User: The target is an acyl-CoA thioesterase from unclassified Gammaproteobacteria.

Its sequence is: MPDSSPKTVLETEFPVRYAETDAMGVVHHANYLVYFEEGRSQYMRDLGSNYAEVEASGYQLPVTEAQLRYVGSRCYGDKIRVRTWVEENLSRRVTFRYEVVDPDSGNVLVTGYTRHVWTDTAGRVTRVPDSWKRIIG

The starting design, a 69-residue minibinder, is: QYIDFHVRRNFYKNKDGKLPIRISYKEFGEDGELLDEDEDEVLVDPSMTLYDYLKDFLKRSEERKRARQ

Predicted starting complex, target first:
């Protein structure tokens, strides 16, 4: 069933670290997927079970698709804020959506989504765990 | 003025035990005109994540652009 509840947006804020940047101090484009993952991990901790607890119960949530739109970027020493929410919560699939923003101006710099499928530990597609169905949706 | 990037990994392995990954990149100017695009489809071992592939693709793409100029 599609989730029609009001979305919960979780925000996390942190500085860009040196290792995330190129020689000019600009964040590598691929590293925004890491920022998405950090936002998603915090979302799961705050509203549900973290990944370790999910795996201990026999489930995994591998990424099958990602989309990013880059309209700006950040540099080493800058702060970023990652906004994360669930866009779709389906019987076998969940879609997280993200905005990476400049926390001072509010400008959106990078947006995107990741799609995930629920699997058992053998990699077989399963239904969303009941414990997660109520927490996310 | 913006870049769209899209990567998808087929969840099911092909007959050779490999996972197809499709990736596309488009760059648009201020007026929405398409300035550049690239795409690739490769078969990877199941151990490679979308993140790993994205990093490698972007590195190769930058190297190709520099070599053209």
């Amino acid at each position: 069933m599609p989730d029609s509840s009001p979305k919960t947006v979780l925000e996390t804020e942190f500085p860009v670290r040196y290792a995330e940047t190129d020689a000019m101090g600009v964040v590598h484009h691929a590293n925004y997927l890491v920022y998405f993952e950090e936002g998603r991990s915090q979302y799961m901790r705050d509203l549900g079970s973290n990944y370790a607890e999910v795996e201990a119960s026999g489930y995994q949530l591998p990424v099958t698709e990602a989309q990013l739109r880059y309209v700006g970027s950040r540099c080493y020493g800058d702060k970023i804020r990652v906004r994360t929410w669930v866009e779709e919560n389906l019987s076998r699939r969940v879609t997280f959506r993200y905005e990476v923003v400049d926390p001072d101006s509010g400008n959106v710099l990078v947006t995107g989504y990741t799609r995930h499928v629920w699997t058992d530990t053998a990699g077989r597609v399963t239904r969303v765990p009941d414990s997660w169905k109520r927490i996310i949706g | 003025q913006y870049i769209d990037f899209h990567v998808r990994r087929n969840f099911y392995k092909n007959k050779d035990g490999k996972l197809p990954i499709r990736i596309s990149y488009k760059e648009f100017g201020e007026d929405g005109e398409l300035l550049d695009e690239d795409e690739d489809e490769v078969l990877v071992d199941p151990s490679m994540t979308l993140y790993d592939y994205l990093k490698d693709f972007l590195k190769r793409s930058e190297e190709r652009k520099r070599a053209r100029q």

What site does it occupy?

Advisor: It covers an exposed target strand, T64 to Y70, and a neighbouring helix bearing H29, A30, L33 and V34. The binder's first strand pairs with the target strand through backbone hydrogen bonds, while its helix lays L50, Y51, L54, K55 and L58 against the site. All structures and binding changes here are computed predictions, not laboratory measurements.

User: Will Y2R with Y12I let the binder engage the target more strongly?

Advisor: No, far less strongly, by prediction. Binder Y2, in the opening loop, rests on target R69 and V71. Arginine keeps those contacts but puts a positive charge beside R69, a plausible source of repulsion. On the binder's strand, I12 loses a faint contact with target V125. The starting design remains the current lead.

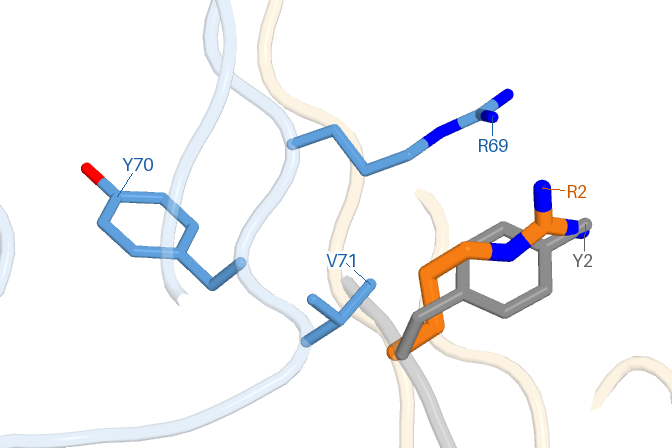
Y2R near target R69, Y70 and V71, with the old side chain gray, the new one orange and target residues blue. Throughout, dashed lines are the polar contacts of just the one model drawn; the description keeps to bonds found in a majority of the models.

User: Might the R9L, L50A, K55F and L58Q variant be expected to bind more poorly?

Advisor: Yes, much poorer binding is expected. Binder L9 loses arginine's hydrogen bond to the target V63 backbone, and A50 gives up leucine's packing against target V63, T64 and E65, perhaps leaving a gap. Binder F55 still meets target A30 and Q58 gains a hydrogen bond to target H29, apparently without compensating. None is kept.

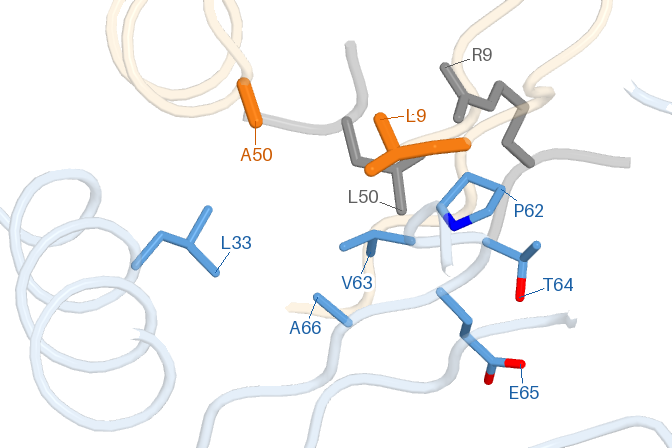
R9L and L50A with target L33 and P62 through A66.

User: Categorise R9I with N10H: affinity-enhancing, affinity-reducing, or affinity-neutral.

Advisor: Predicted to be affinity-enhancing. Binder I9 keeps the backbone pairing with target T64 and trades arginine's hydrogen bond for packing on target V63 and T64. Isoleucine branches close to the backbone, which generally suits a strand, though H10 could contribute despite having no stable target contact. On the binder's helix, E62 gains a hydrogen bond to the target H29 backbone. This becomes the current lead.

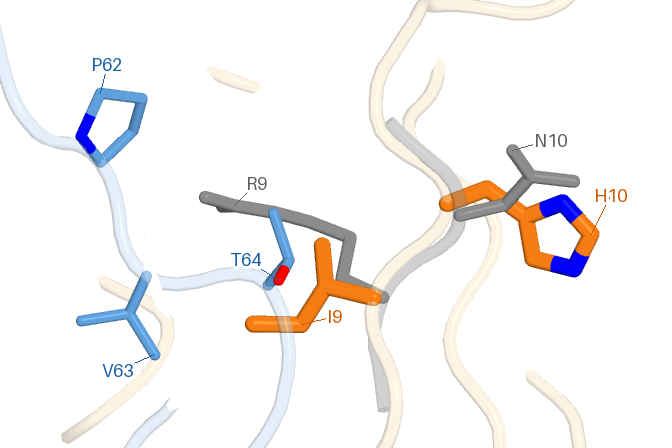
R9I and N10H with target P62, V63 and T64.

User: What is the expected binding outcome of Y2H with I3Y?

Advisor: Probably greatly diminished binding. Binder H2 loses tyrosine's contact with target R69, and Y3 only grazes target Y70, where isoleucine has both packing and a backbone hydrogen bond. The binder shifts, its F5 pairing with target Y70 instead of L68. Both mutations are dropped.

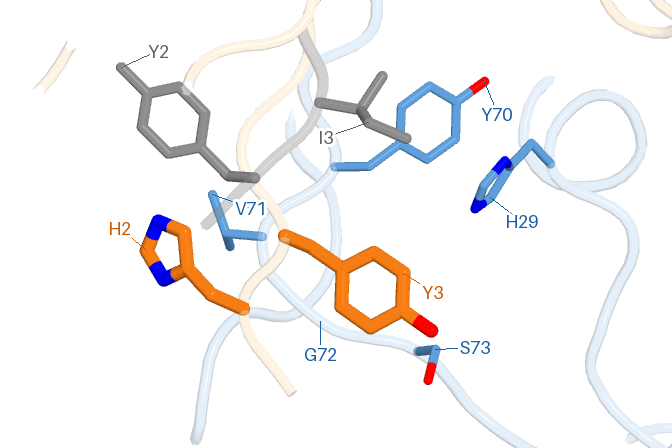
I3Y and Y2H near target H29 and Y70 through S73, with the old binder overlaid on the new pose.

User: Could you say whether, after I3M and E62Q, the binder attaches better than before?

Advisor: No, it is predicted to attach far less well. Binder M3 keeps the backbone bond to target Y70 but loses the packing there. Binder E62 hydrogen-bonds to target H28 and the H29 backbone, whereas neutral Q62 makes no lasting contact, so the charge may help despite the nearby target D22. The current lead stands.

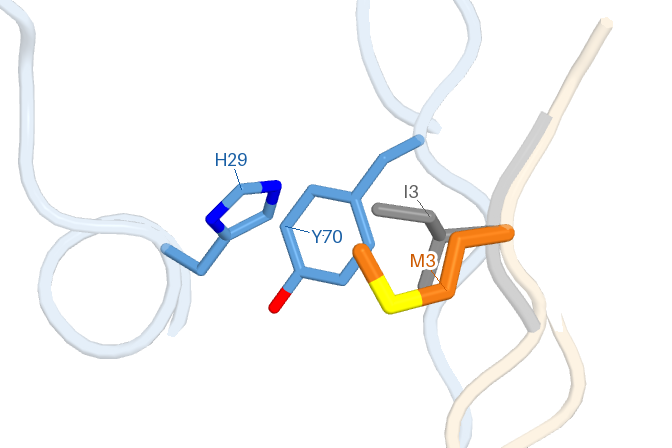
I3M with target H29 and Y70.

User: Will D4S with E62A let the binder engage the target more strongly?

Advisor: No, modelled engagement is far weaker. On the binder's strand, S4 exchanges aspartate's salt bridge with target R69 for a hydrogen bond to target Q67. Binder A62 cannot make glutamate's bonds to target H28 and H29, and binder L58 comes away from the target helix. Neither mutation carries forward.

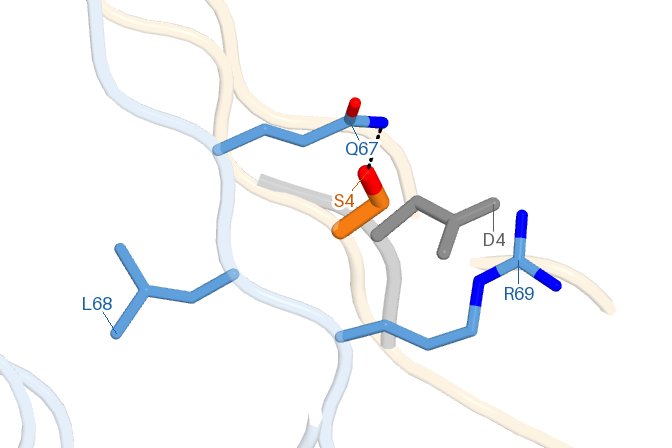
D4S with target Q67, L68 and R69.

User: Might the Y2I and E62H design be expected to bind more poorly?

Advisor: Yes, far poorer binding is expected. Binder I2 still lies against target R69 and also reaches V71, but H62 loses the bonds to target H28 and H29. Removing binder E62 is common to this design and the previous two, which suggests it matters in this pose, although none changes it alone. The current lead is unchanged.

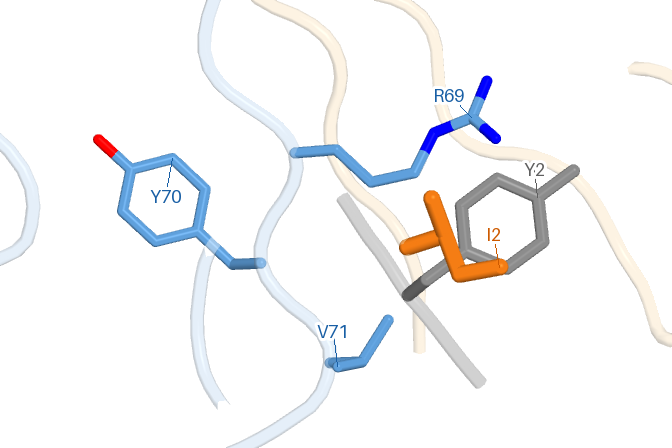
Y2I with target R69, Y70 and V71.

User: Is I9L with R66K affinity-enhancing, affinity-reducing, or affinity-neutral?

Advisor: Strongly affinity-reducing, as computed. Binder L9 holds on to target T64 but lacks isoleucine's contact with V63. On the binder's helix, K66 loses arginine's salt bridge with target D22, and E62 lets go of target H29. Even conservative swaps change shape and reach, and these are not kept.

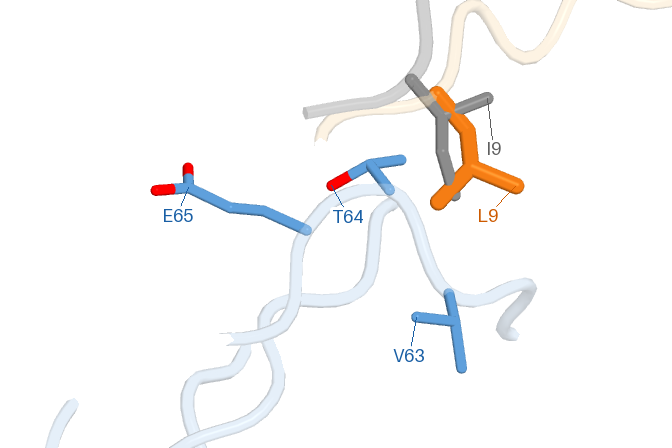
I9L with target V63, T64 and E65.

User: What binding outcome is expected from D4N with F5E?

Advisor: Probably improved binding. Binder N4 replaces the salt bridge to target R69 with a hydrogen bond. Binder E5 hydrogen-bonds to target H29, lies against H29 and Y70, and pairs its backbone with Y70, whereas phenylalanine pairs with L68. The strand slides by two residues, so binder V7 now pairs with target L68 and binder F11 with target T64. The Y2H and I3Y design shifts similarly and fares badly, so a polar partner for target H29 may be what makes the move worthwhile. This is the new current lead.

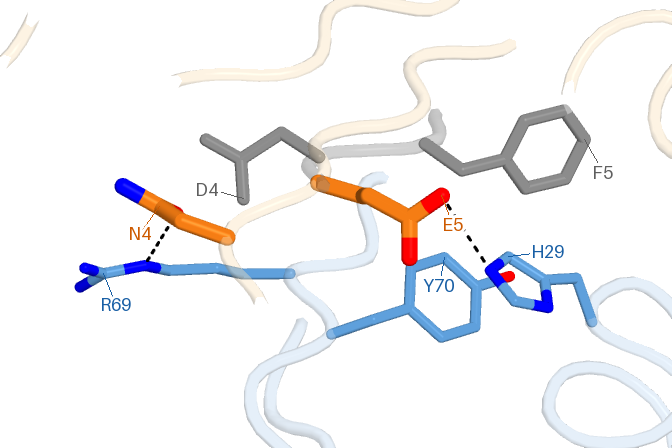
F5E and D4N near target H29, R69 and Y70, with the old binder overlaid on the new pose.

User: After I3K and V7Y, does the binder attach better than before?

Advisor: No, predicted attachment is much worse. In the current lead, binder I3 nestles against target Y70, V71 and G72, and binder V7 fits against target L68 and Y70. Neither replacement holds a contact, and the binder sits in a different pose. Lysine's charge and tyrosine's bulk may fit these spots poorly. Both are discarded.

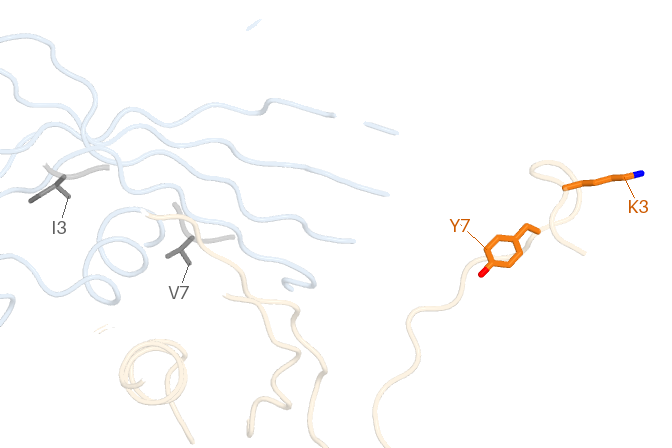
V7Y and I3K, with the old binder overlaid on the new pose and no target residue near enough to draw.

User: Will H6L, F11I, I21V and L35K let the binder engage the target more strongly?

Advisor: Yes, more strongly, by prediction. Binder L6 spans target Q67 and R69, where histidine meets only R69, plausibly by lying along their carbon-rich stems. Binder I11 keeps the pairing and packing with target T64, though it sheds phenylalanine's contacts with V63 and E65. V21 and K35, on the binder's second and third strands, make no stable target contact. The credit cannot be divided, and all four enter the current lead.

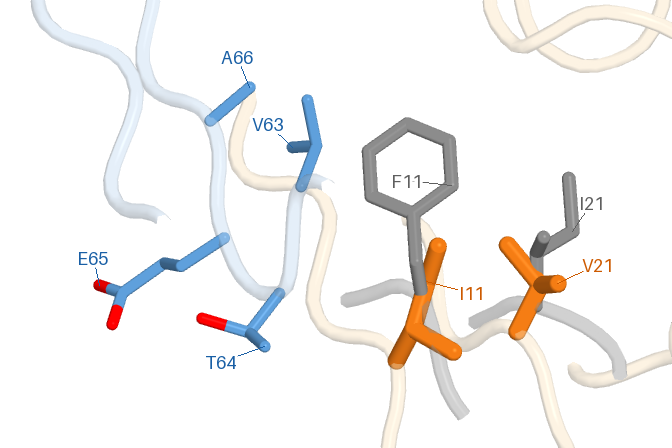
F11I and I21V with target V63 through A66.

User: Might the R8W and L54F design be expected to bind more poorly?

Advisor: No; predicted binding is similar. On the binder's strand, W8 swaps arginine's hydrogen bond to target Q67 for bonds to target E65 and Y113. On its helix, F54 keeps leucine's contacts with target A30 and L33 and adds H29 and Y70. Binder I9, however, loses its packing on target A66. The wider contact brings no clear gain, so the current lead stays.

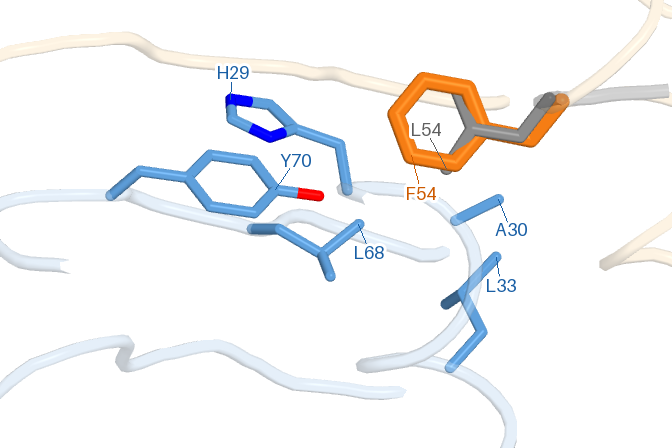
L54F with target H29, A30, L33, L68 and Y70.

User: Categorise R8I with L54R: affinity-enhancing, affinity-reducing, or affinity-neutral.

Advisor: Predicted to be sharply affinity-reducing. The binder cannot be placed reliably, so its new contacts are unknown. Isoleucine cannot supply binder R8's hydrogen bond to target Q67, and binder R54 would bring a charge to nonpolar target A30 and L33, but these explanations are only inferences. Neither mutation is kept.

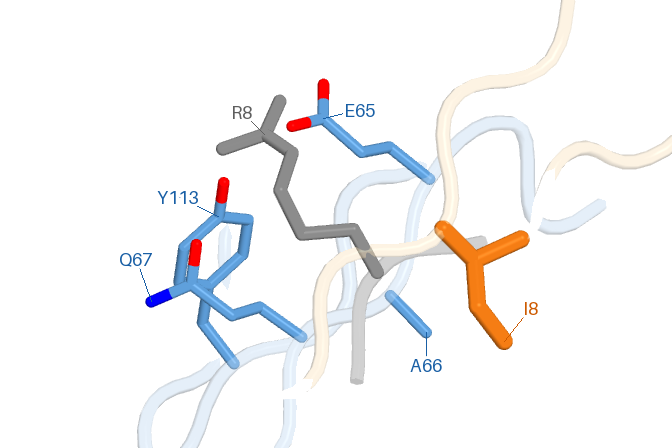
R8I near target E65, A66, Q67 and Y113, with the variant overlaid on the earlier design's pose.

User: What is the expected binding outcome of I9R with I11P?

Advisor: Probably much diminished binding. Binder I9 and I11 pair with target A66 and T64 respectively; both pairings vanish and the binder adopts another pose. Proline lacks a backbone amide hydrogen and tends to disrupt strands, making it a likely cause, though arginine may share responsibility. The current lead holds.

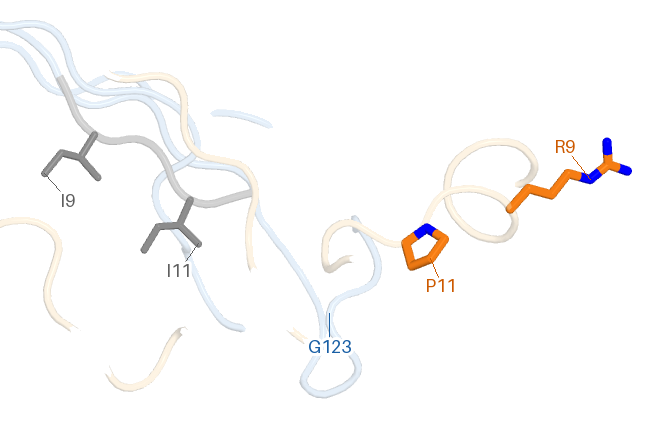
I9R and I11P with target G123, the old binder overlaid on the new pose.

User: Could you say whether the binder attaches better after I9L and L54Y?

Advisor: No, it is modelled to attach far less well. Binder L9 keeps isoleucine's pairing and packing with target A66. Binder Y54 retains target A30 and L33, reaches H29 and hydrogen-bonds to Y70, while binder H10 loses contact with target E65. These contacts do not explain so large a drop. Both mutations are set aside.

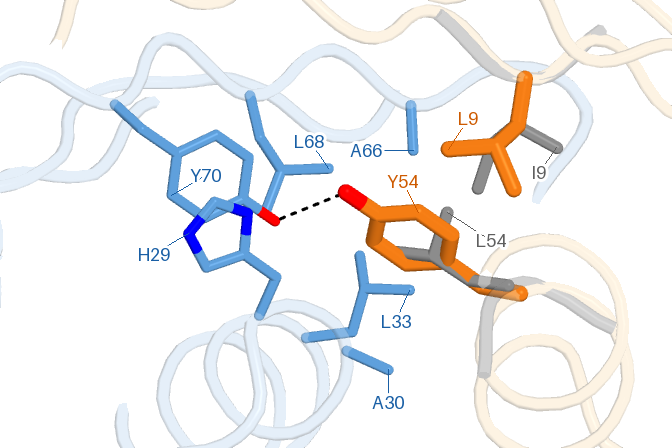
L54Y and I9L with target H29, A30, L33, A66, L68 and Y70.

User: Will L19V with P20M let the binder engage the target more strongly?

Advisor: Yes, stronger engagement is predicted. Both positions lie on the binder's second strand, without stable target contact before or after, so the interface offers no explanation. Valine favors strands, and replacing proline frees a backbone amide, which might steady the binder's own sheet. This becomes the current lead.

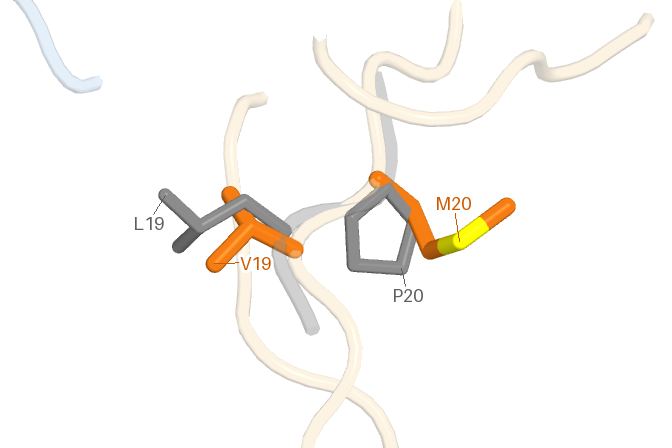
L19V and P20M, with no target residue near enough to draw.

User: Might the I11V and L50I design be expected to bind more poorly?

Advisor: No; binding is expected to be similar. Binder V11 preserves the pairing and packing with target T64, and binder I50, like leucine, touches target L33 and V63. Both positions seem to tolerate these related aliphatic side chains. The current lead is retained.

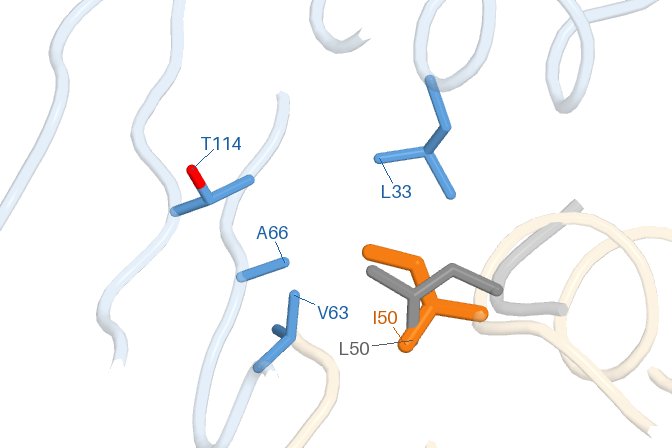
L50I with target L33, V63, A66 and T114.

User: Which design is best overall?

Advisor: The one carrying D4N, F5E, H6L, R9I, N10H, F11I, L19V, P20M, I21V and L35K. It is predicted to bind far better than the start, with a confidently modelled interface.

Its sequence is: QYINELVRIHIYKNKDGKVMVRISYKEFGEDGELKDEDEDEVLVDPSMTLYDYLKDFLKRSEERKRARQ

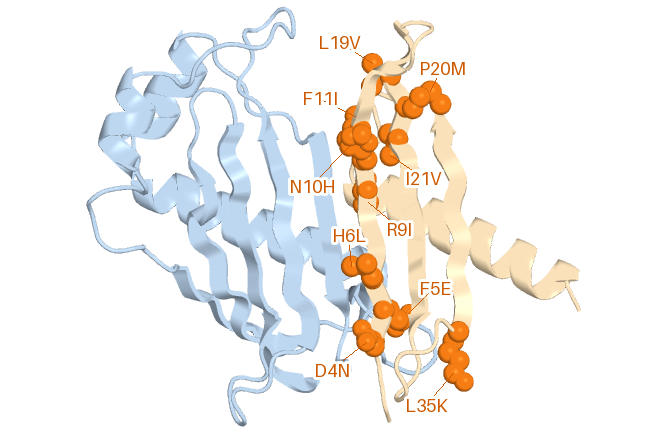
The whole final complex, with the target pale blue, the binder pale orange and side chains that differ from the start as orange spheres.

User: What does this target want from a binder?

Advisor: The predictions favor an unbroken strand whose positions 5, 7, 9 and 11 pair with target Y70, L68, A66 and T64 respectively. Glutamate suits binder position 5, where it reaches target H29, while compact branched side chains suit the rest: valine at 7, isoleucine at 9, and either at 11. Between them, binder N4 and R8 hydrogen-bond to target R69 and Q67, and binder L6 lies across both. Binder I3 covers target Y70 to G72.

On the binder's helix, they favor hydrophobic side chains: leucine or isoleucine at 50 against target L33 and V63, tyrosine at 51 against target A30, N31 and V34, and leucine or phenylalanine at 54 against target A30 and L33. Binder E62 appears useful before the strand slides, but is not among the final design's main contacts. Strand-friendly residues away from the interface may also help.

Because every design changes several residues, the cautions are inferences. The predictions argue against proline in the binder's pairing strand, positive charge beside target R69, and replacing binder I3, as well as a bulky ring at binder position 7, leucine at 9, alanine at 50, and arginine or tyrosine at 54.